# A nanobody against Activator of Hsp90 ATPase homolog 1-like protein

A tyrosine on a β-strand marks this site on the Bacteroidota target, Activator of Hsp90 ATPase homolog 1-like protein. The site also includes a lysine-rich strand and a helix bearing acidic and nonpolar side chains.

Target: MADIKKKVIVDTDSEKTFRVFLQDLGNWWPKAYTWSQDQLVALKVNPIVNGFFTEIGPYGFQSDWGRITKIDDNSITFYWQIGPSRAPEPNPERASEVEISFNNENGYTKILLEHRNFSKHGTEGDTYEEMMASSEGWDYILATFVEYLLTKAP

Starting nanobody: QVQLQESGGGLVQAGGSLRLSCAASGRGVSELPMGWFRQAPGKEREFVAAIRSNGDNTKYVDSVKGRFTISRDNSKNTVYLEMNSLKPEDTAVYYCGAPVVEDEDGDFGFRYVYWGQGTQVTVSS

Computed backbone of the complex, before any changes:
Amino acid sequence: MADIKKKVIVDTDSEKTFRVFLQDLGNWWPKAYTWSQDQLVALKVNPIVNGFFTEIGPYGFQSDWGRITKIDDNSITFYWQIGPSRAPEPNPERASEVEISFNNENGYTKILLEHRNFSKHGTEGDTYEEMMASSEGWDYILATFVEYLLTKAP
Amino acid sequence: QVQLQESGGGLVQAGGSLRLSCAASGRGVSELPMGWFRQAPGKEREFVAAIRSNGDNTKYVDSVKGRFTISRDNSKNTVYLEMNSLKPEDTAVYYCGAPVVEDEDGDFGFRYVYWGQGTQVTVSS
């Protein structure tokens, strides 16, 4: 229904914040929010247009979370190709879209996340949006990132 | 690094008033929503009040509505809890907290990450 719009404030410069977000994805993303869970091997990002977010798990498991449609010095936009049943969604016409920007604010970072087009996931799109908007969705994921970033040296 | 520090607690007679302050430090703290919580002995920490970063949106637990007012002064990076008509059941350690994530137009169901050390409020009969 409505788009998800989240704001995060981080007392770390925007270039570092964006770099840690992408390069350390497998270190900070909650393992319970992956297909591989405790057996997760890596989460990789190929940070170019048409690159992928890819989960690597046990026994050669490899599956993409989504394809990058736009990336620049401070933002990334990608298809969210994980359907409401948590199955991979290879058709981008049936995927929602996530945009994340890392905006410099006098030496600290304002992260803006927008997750839109949930109707593309079909009849369960509204319920999926409600779950991702809840305290157990993006709020939890982003809080985990901030807690991870706090463990890094300044 | 965001740090929160409460002050203003103390001993007061029932019907009295106290004003709690939560001083926040760290870059960007004026853009964070803030909340007050309390924890009585033997009980879990409970929500009291919250205020969004713009200062215009507030929420209160029903038991304090009309008696407590949350406010903020972003020039001082400080959030206040004005407590009037205090009752013995308001006795608790009061904590301020801040989430890291804010919905643009969402509810007040924040996930709080930053916490202060707490300030004791004791209301005698």

All structures and binding outcomes here are predicted, not measured. Numbering runs sequentially along each chain, following no antibody scheme. Each step makes substitutions in the binder and is compared with its parent, the best design so far.

## The rim and the lysine-rich strand

Q: What does G26D/Y114S do?

A: Predicted binding is much weaker. Binder G26 only grazed target D11, while binder Y114 rested against target L150. Losing that aromatic cover may matter, but the variant has no reliable pose and neither substitution is isolated.

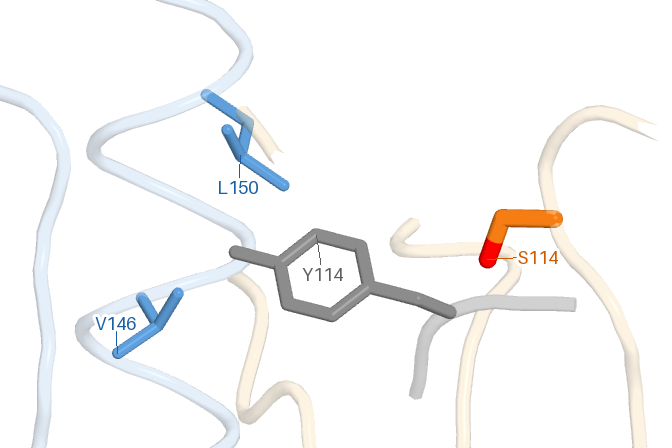
Y114S, overlaid on the earlier pose, near target V146 and L150, with the old side chain gray, the new orange and target residues blue. In every panel, a dashed line is a polar contact in that particular model; only those that persist from model to model count as bonds in the text.

Q: How does S53I/E102R fare?

A: It ranks far lower and cannot be placed confidently. Binder E102 held target K7 through a backbone hydrogen bond and a salt bridge, so arginine plausibly turns attraction into repulsion.

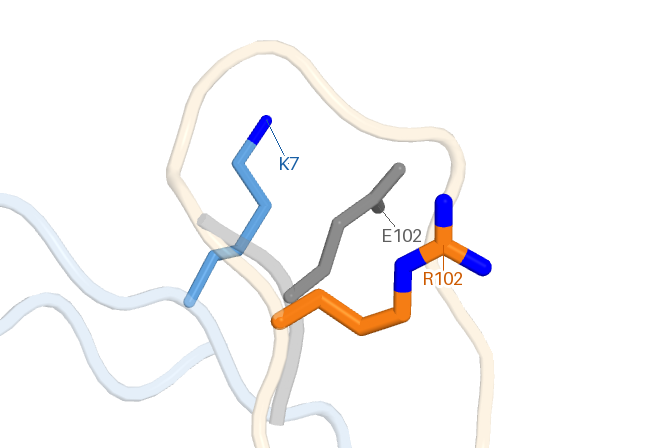
E102R beside target K7.

Q: What about S53I alone?

A: It is a poorer predicted binder. Both side chains merely brush target K7, so contacts do not explain why. The smaller drop suggests that E102R added to the previous loss.

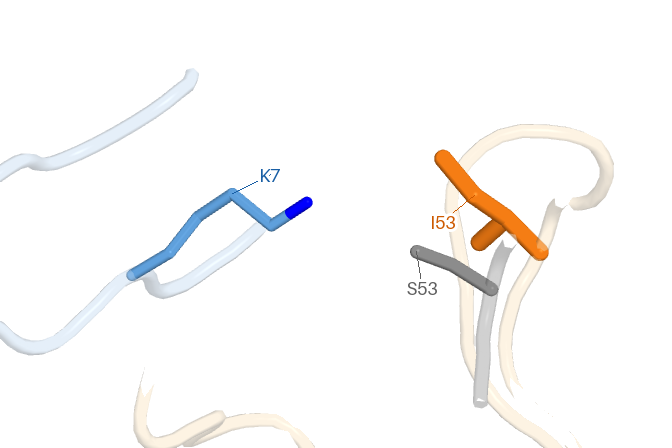
S53I near target K7.

Q: What follows from M34L/V113T?

A: The modelled interface deteriorates. Binder position 34 makes no lasting contact either way, and position 113 shifts its glancing contacts from target A143 and E147 to E147 and L150. Binder R27 loses its backbone hydrogen bond to target D11, perhaps through a loop adjustment.

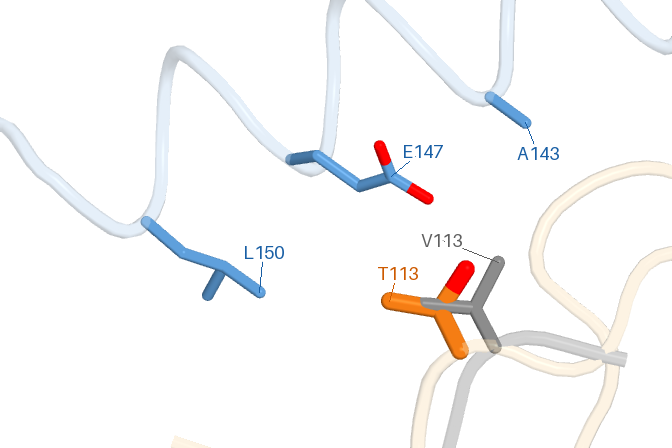
V113T near target A143, E147 and L150.

## Between strand and helix

Q: How does L32S/V100I compare?

A: It ranks lower. Binder I100 keeps valine's contacts with target A143 and V146, but serine gives up leucine's packing against target I9. Binder E31 also loses packing, and R27 its salt bridge, suggesting a loosened CDR1, though neither substitution is isolated.

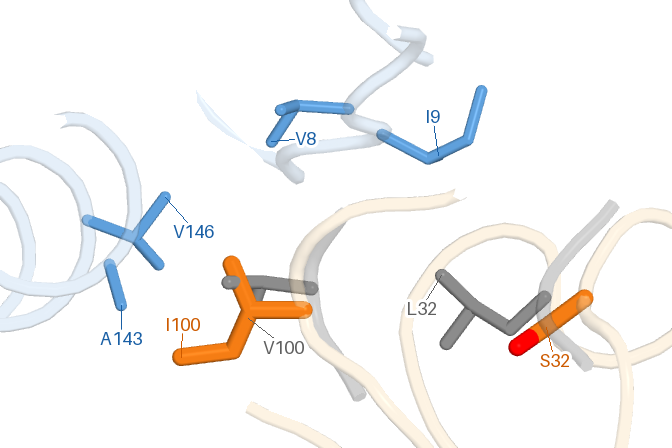
L32S/V100I with target V8, I9, A143 and V146.

Q: What happens with V101H?

A: It is predicted to be severely damaging, leaving no dependable pose. Binder V101 nestled among target K6, V8, D139 and L142. Histidine is probably too large or too polar for this recess between strand and helix.

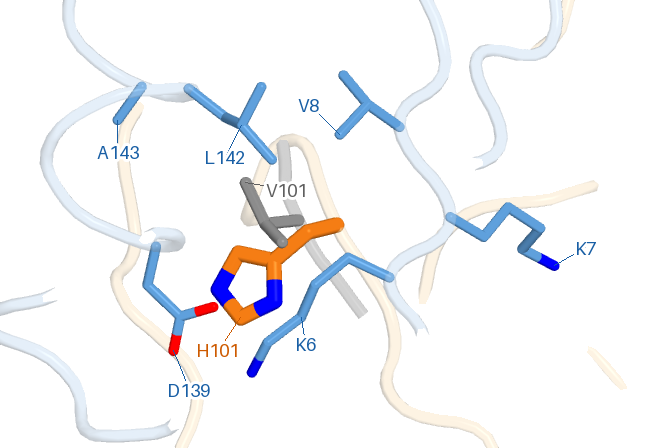
V101H among target K6, V8, D139 and L142.

Q: And V100I/V101Y?

A: Predicted binding is again far weaker, and the pose is uncertain. Isoleucine preserved the helix contacts earlier, so the bulky tyrosine is the likelier cause. The starting nanobody remains the best design so far.

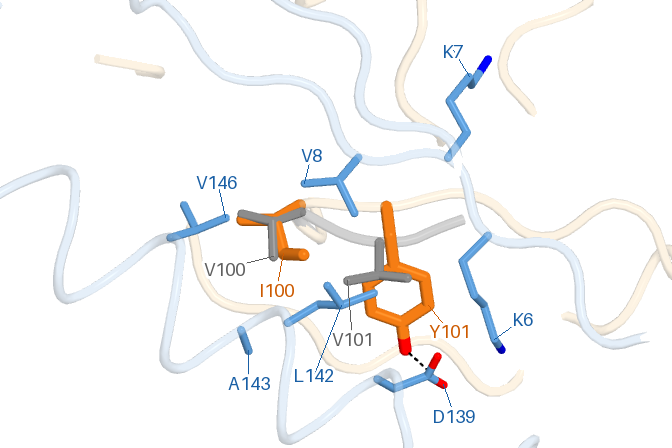
V100I/V101Y with target V8, L142, A143 and V146.

## CDR3 beside the helix

Q: What is the effect of D103N/G109N?

A: The modelled interface improves, and both substitutions are carried forward. Binder N103 still lies against target K6, giving up a salt bridge but also removing a negative charge near target D139. Relieved repulsion may explain the gain, although position 109, which skims target S135 and D139 before and after, could contribute.

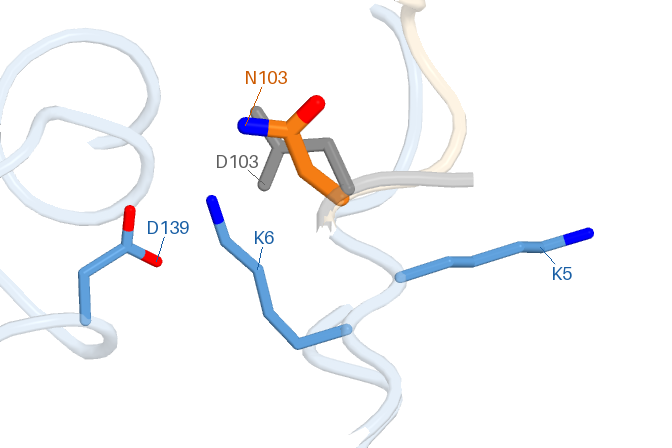
D103N with target K5, K6 and D139.

Q: Where does V100Y rank?

A: About level, and it is not retained. The ring keeps the contacts with target A143 and V146 and reaches E147, so this helix face seems to have room. Binder R27 loses its backbone hydrogen bond to target D11.

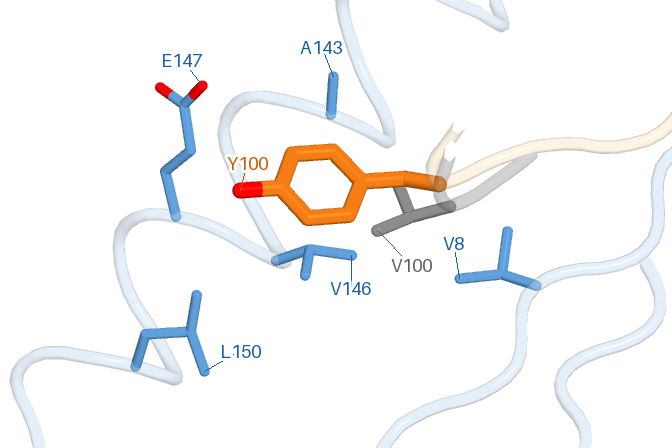
V100Y near target A143, V146 and E147.

## CDR1 and CDR3 across the site

Q: What does G26F/G28H/R111N/Y114G do?

A: It gives a much poorer predicted binder. Binder H28 gains hydrogen bonds to target I9 and D11, but F26, N111 and G114 make no lasting contact. Gone are binder R111's salt bridge to target E136, hydrogen bond to S135 and packing against D139 and Y140. Binder Q1 and R27 also lose contacts with target D11. Together these losses probably outweigh the gains.

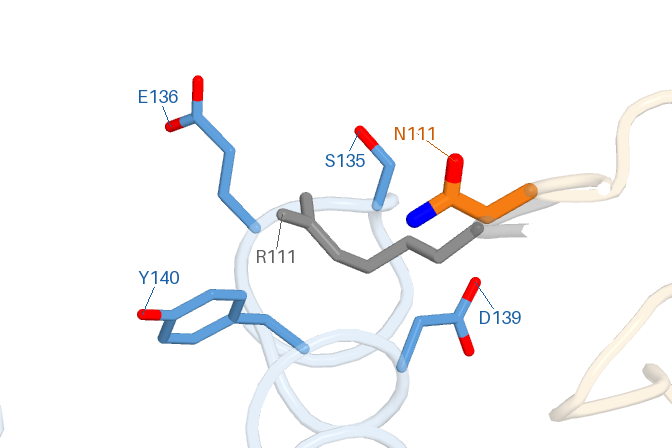
R111N with target S135, E136, D139 and Y140.

Q: How does V100Y/E102G/N103L/R111Y fare?

A: It ranks far lower, without a trustworthy pose. V100Y alone was tolerated, which points toward the other substitutions. Glycine is a reasonable suspect, since it removes the salt bridge to target K7 and may loosen the backbone paired with that strand.

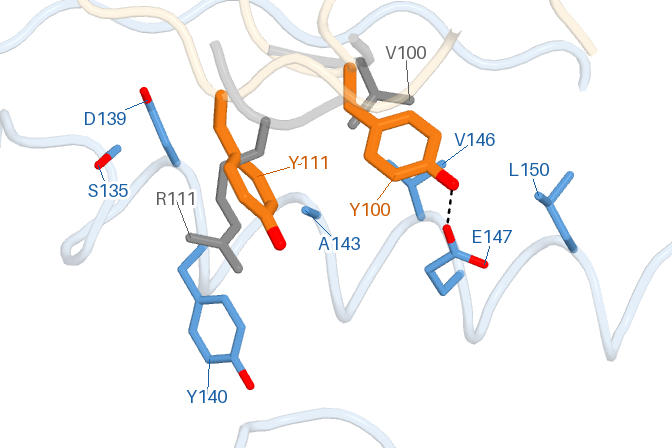
V100Y/R111Y along target D139, Y140, A143, V146 and E147.

Q: What comes of R27H/L32Y/V100S/V101T?

A: The modelled interface deteriorates sharply. Binder H27 lacks arginine's salt bridge to target D11, binder S100 loses target A143, and binder T101 loses target L142. Binder Y32 adds a hydrogen bond to the backbone of target I9, apparently too little compensation. Polar side chains may suit the central patch poorly, but no single cause is isolated.

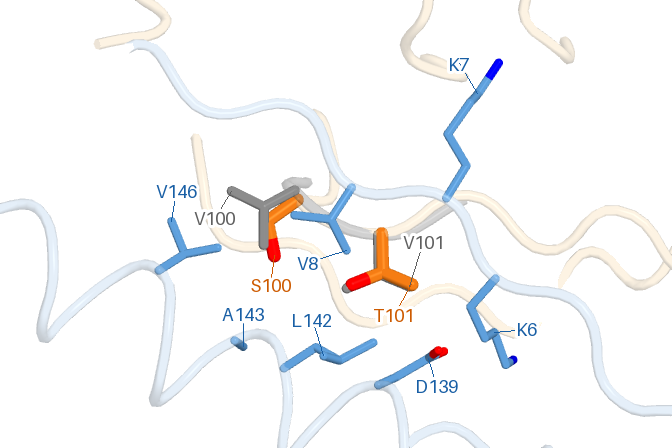
V100S/V101T with target V8, L142, A143 and V146.

Q: What about G28I/E31L/V100Y/V113G?

A: Predicted binding is much stronger, and this becomes the best design so far. Where glycine made little contact, binder I28 lies against target I9, V10, D11 and Y108. Binder L31 still covers target I9 and Y108, shedding glutamate's salt bridges and hydrogen bonds along with its like charge near target E105. Binder Y100 hydrogen-bonds to target E147, while G113 makes no lasting contact.

Nonpolar cover over the strands plausibly helps. Since V100Y alone was neutral, the gain seems to need at least one of its companions.

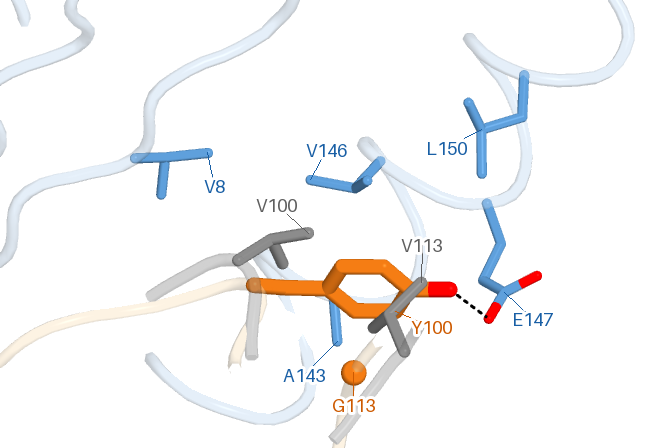
V100Y/V113G near target A143, V146, E147 and L150.

## Loop positions outside the contact surface

Q: What does D107S change?

A: It is predicted to be tolerated, ranking about the same, and is not kept. Neither side chain engages the target steadily, though binder N103 loses its packing against target K6.

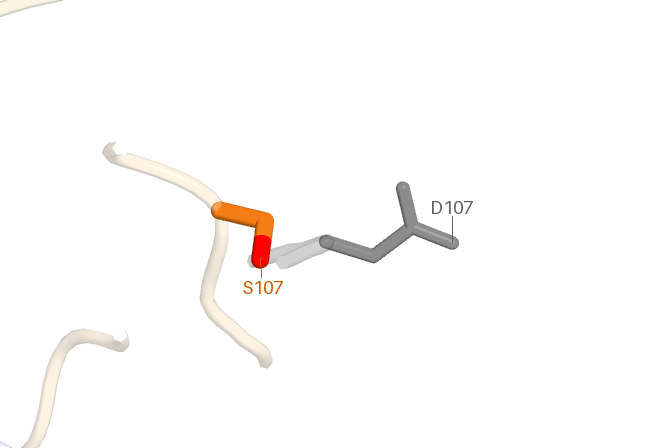
D107S, with no target residue close enough to draw.

Q: And P33D?

A: It is predicted to be advantageous and is carried forward. Neither residue makes lasting target contact, so the effect is probably indirect, perhaps through a less constrained CDR1 backbone. Binder Y100 gains packing against target L150, and binder R111 against target D139, while some contacts with target K6 and S135 disappear.

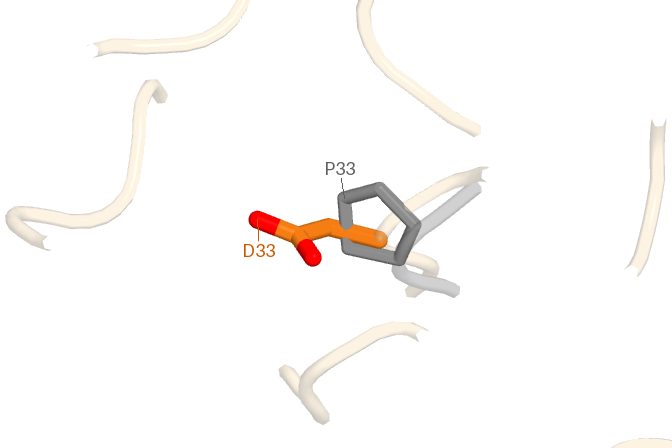
P33D, with no target residue close enough to draw.

## The flanking contacts

Q: How does L32F/N103S compare?

A: Predicted binding is far weaker. Binder F32 sits more closely against target I9, but S103 loses asparagine's hydrogen bond to target K6. Binder R27 also loses its hold on target D11 and N106. Either substitution could be responsible.

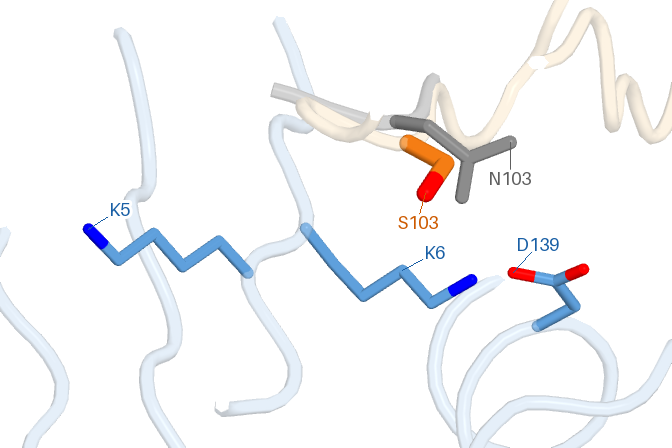
N103S with target K5, K6 and D139.

Q: What results from R27K/R111Y?

A: The ranking is essentially unchanged, and the pair is not adopted. Binder K27 rests against target D11 and Y108, and binder Y111 against target S135, D139 and Y140. Both arginine salt bridges vanish, perhaps offset by this packing and a new bridge from binder E104 to target K7.

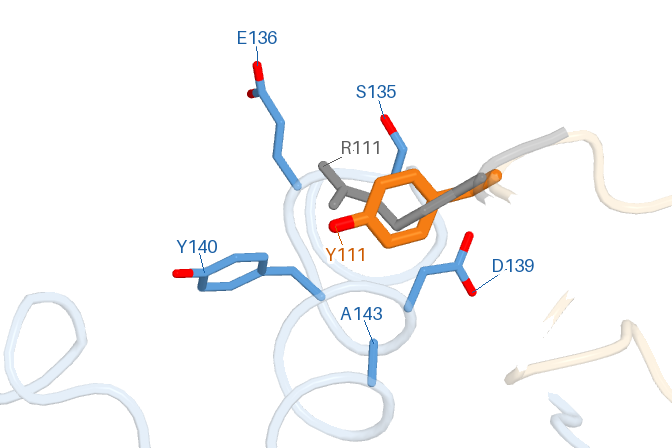
R111Y with target S135, E136, D139 and Y140.

## The whole interface

The best design overall carries G28I/E31L/P33D/V100Y/D103N/G109N/V113G. It ranks far higher than the start and has a confidently predicted interface.

Final nanobody: QVQLQESGGGLVQAGGSLRLSCAASGRIVSLLDMGWFRQAPGKEREFVAAIRSNGDNTKYVDSVKGRFTISRDNSKNTVYLEMNSLKPEDTAVYYCGAPYVENEDGDFNFRYGYWGQGTQVTVSS

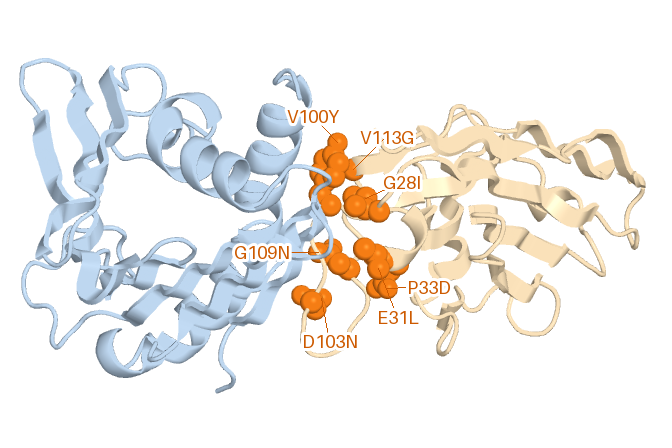
The final complex, with the target pale blue, the binder pale orange and side chains that differ from the start as orange spheres.

The predictions favor a small nonpolar side chain, valine, at binder position 101 between strand and helix. Position 100 accepts a tyrosine spread along target A143, V146, E147 and L150. Binder E102 and E104 pair with the backbone of the lysine-rich strand, with E102 also matching the charge of target K7. Between them, a neutral asparagine appears to suit the space near target K6 and D139.

In CDR1, the favored combination puts nonpolar I28 and L31 over target I9 and Y108, with binder D33 apparently helping indirectly. Binder positions 27 and 111 seem to need side chains large enough to maintain packing, either two arginines or lysine with tyrosine. The predictions argue against rings at binder position 101 and isoleucine at 53. Less directly, from combined substitutions, they also argue against removing the acid at 102 or shrinking 32 and 111 to short polar residues.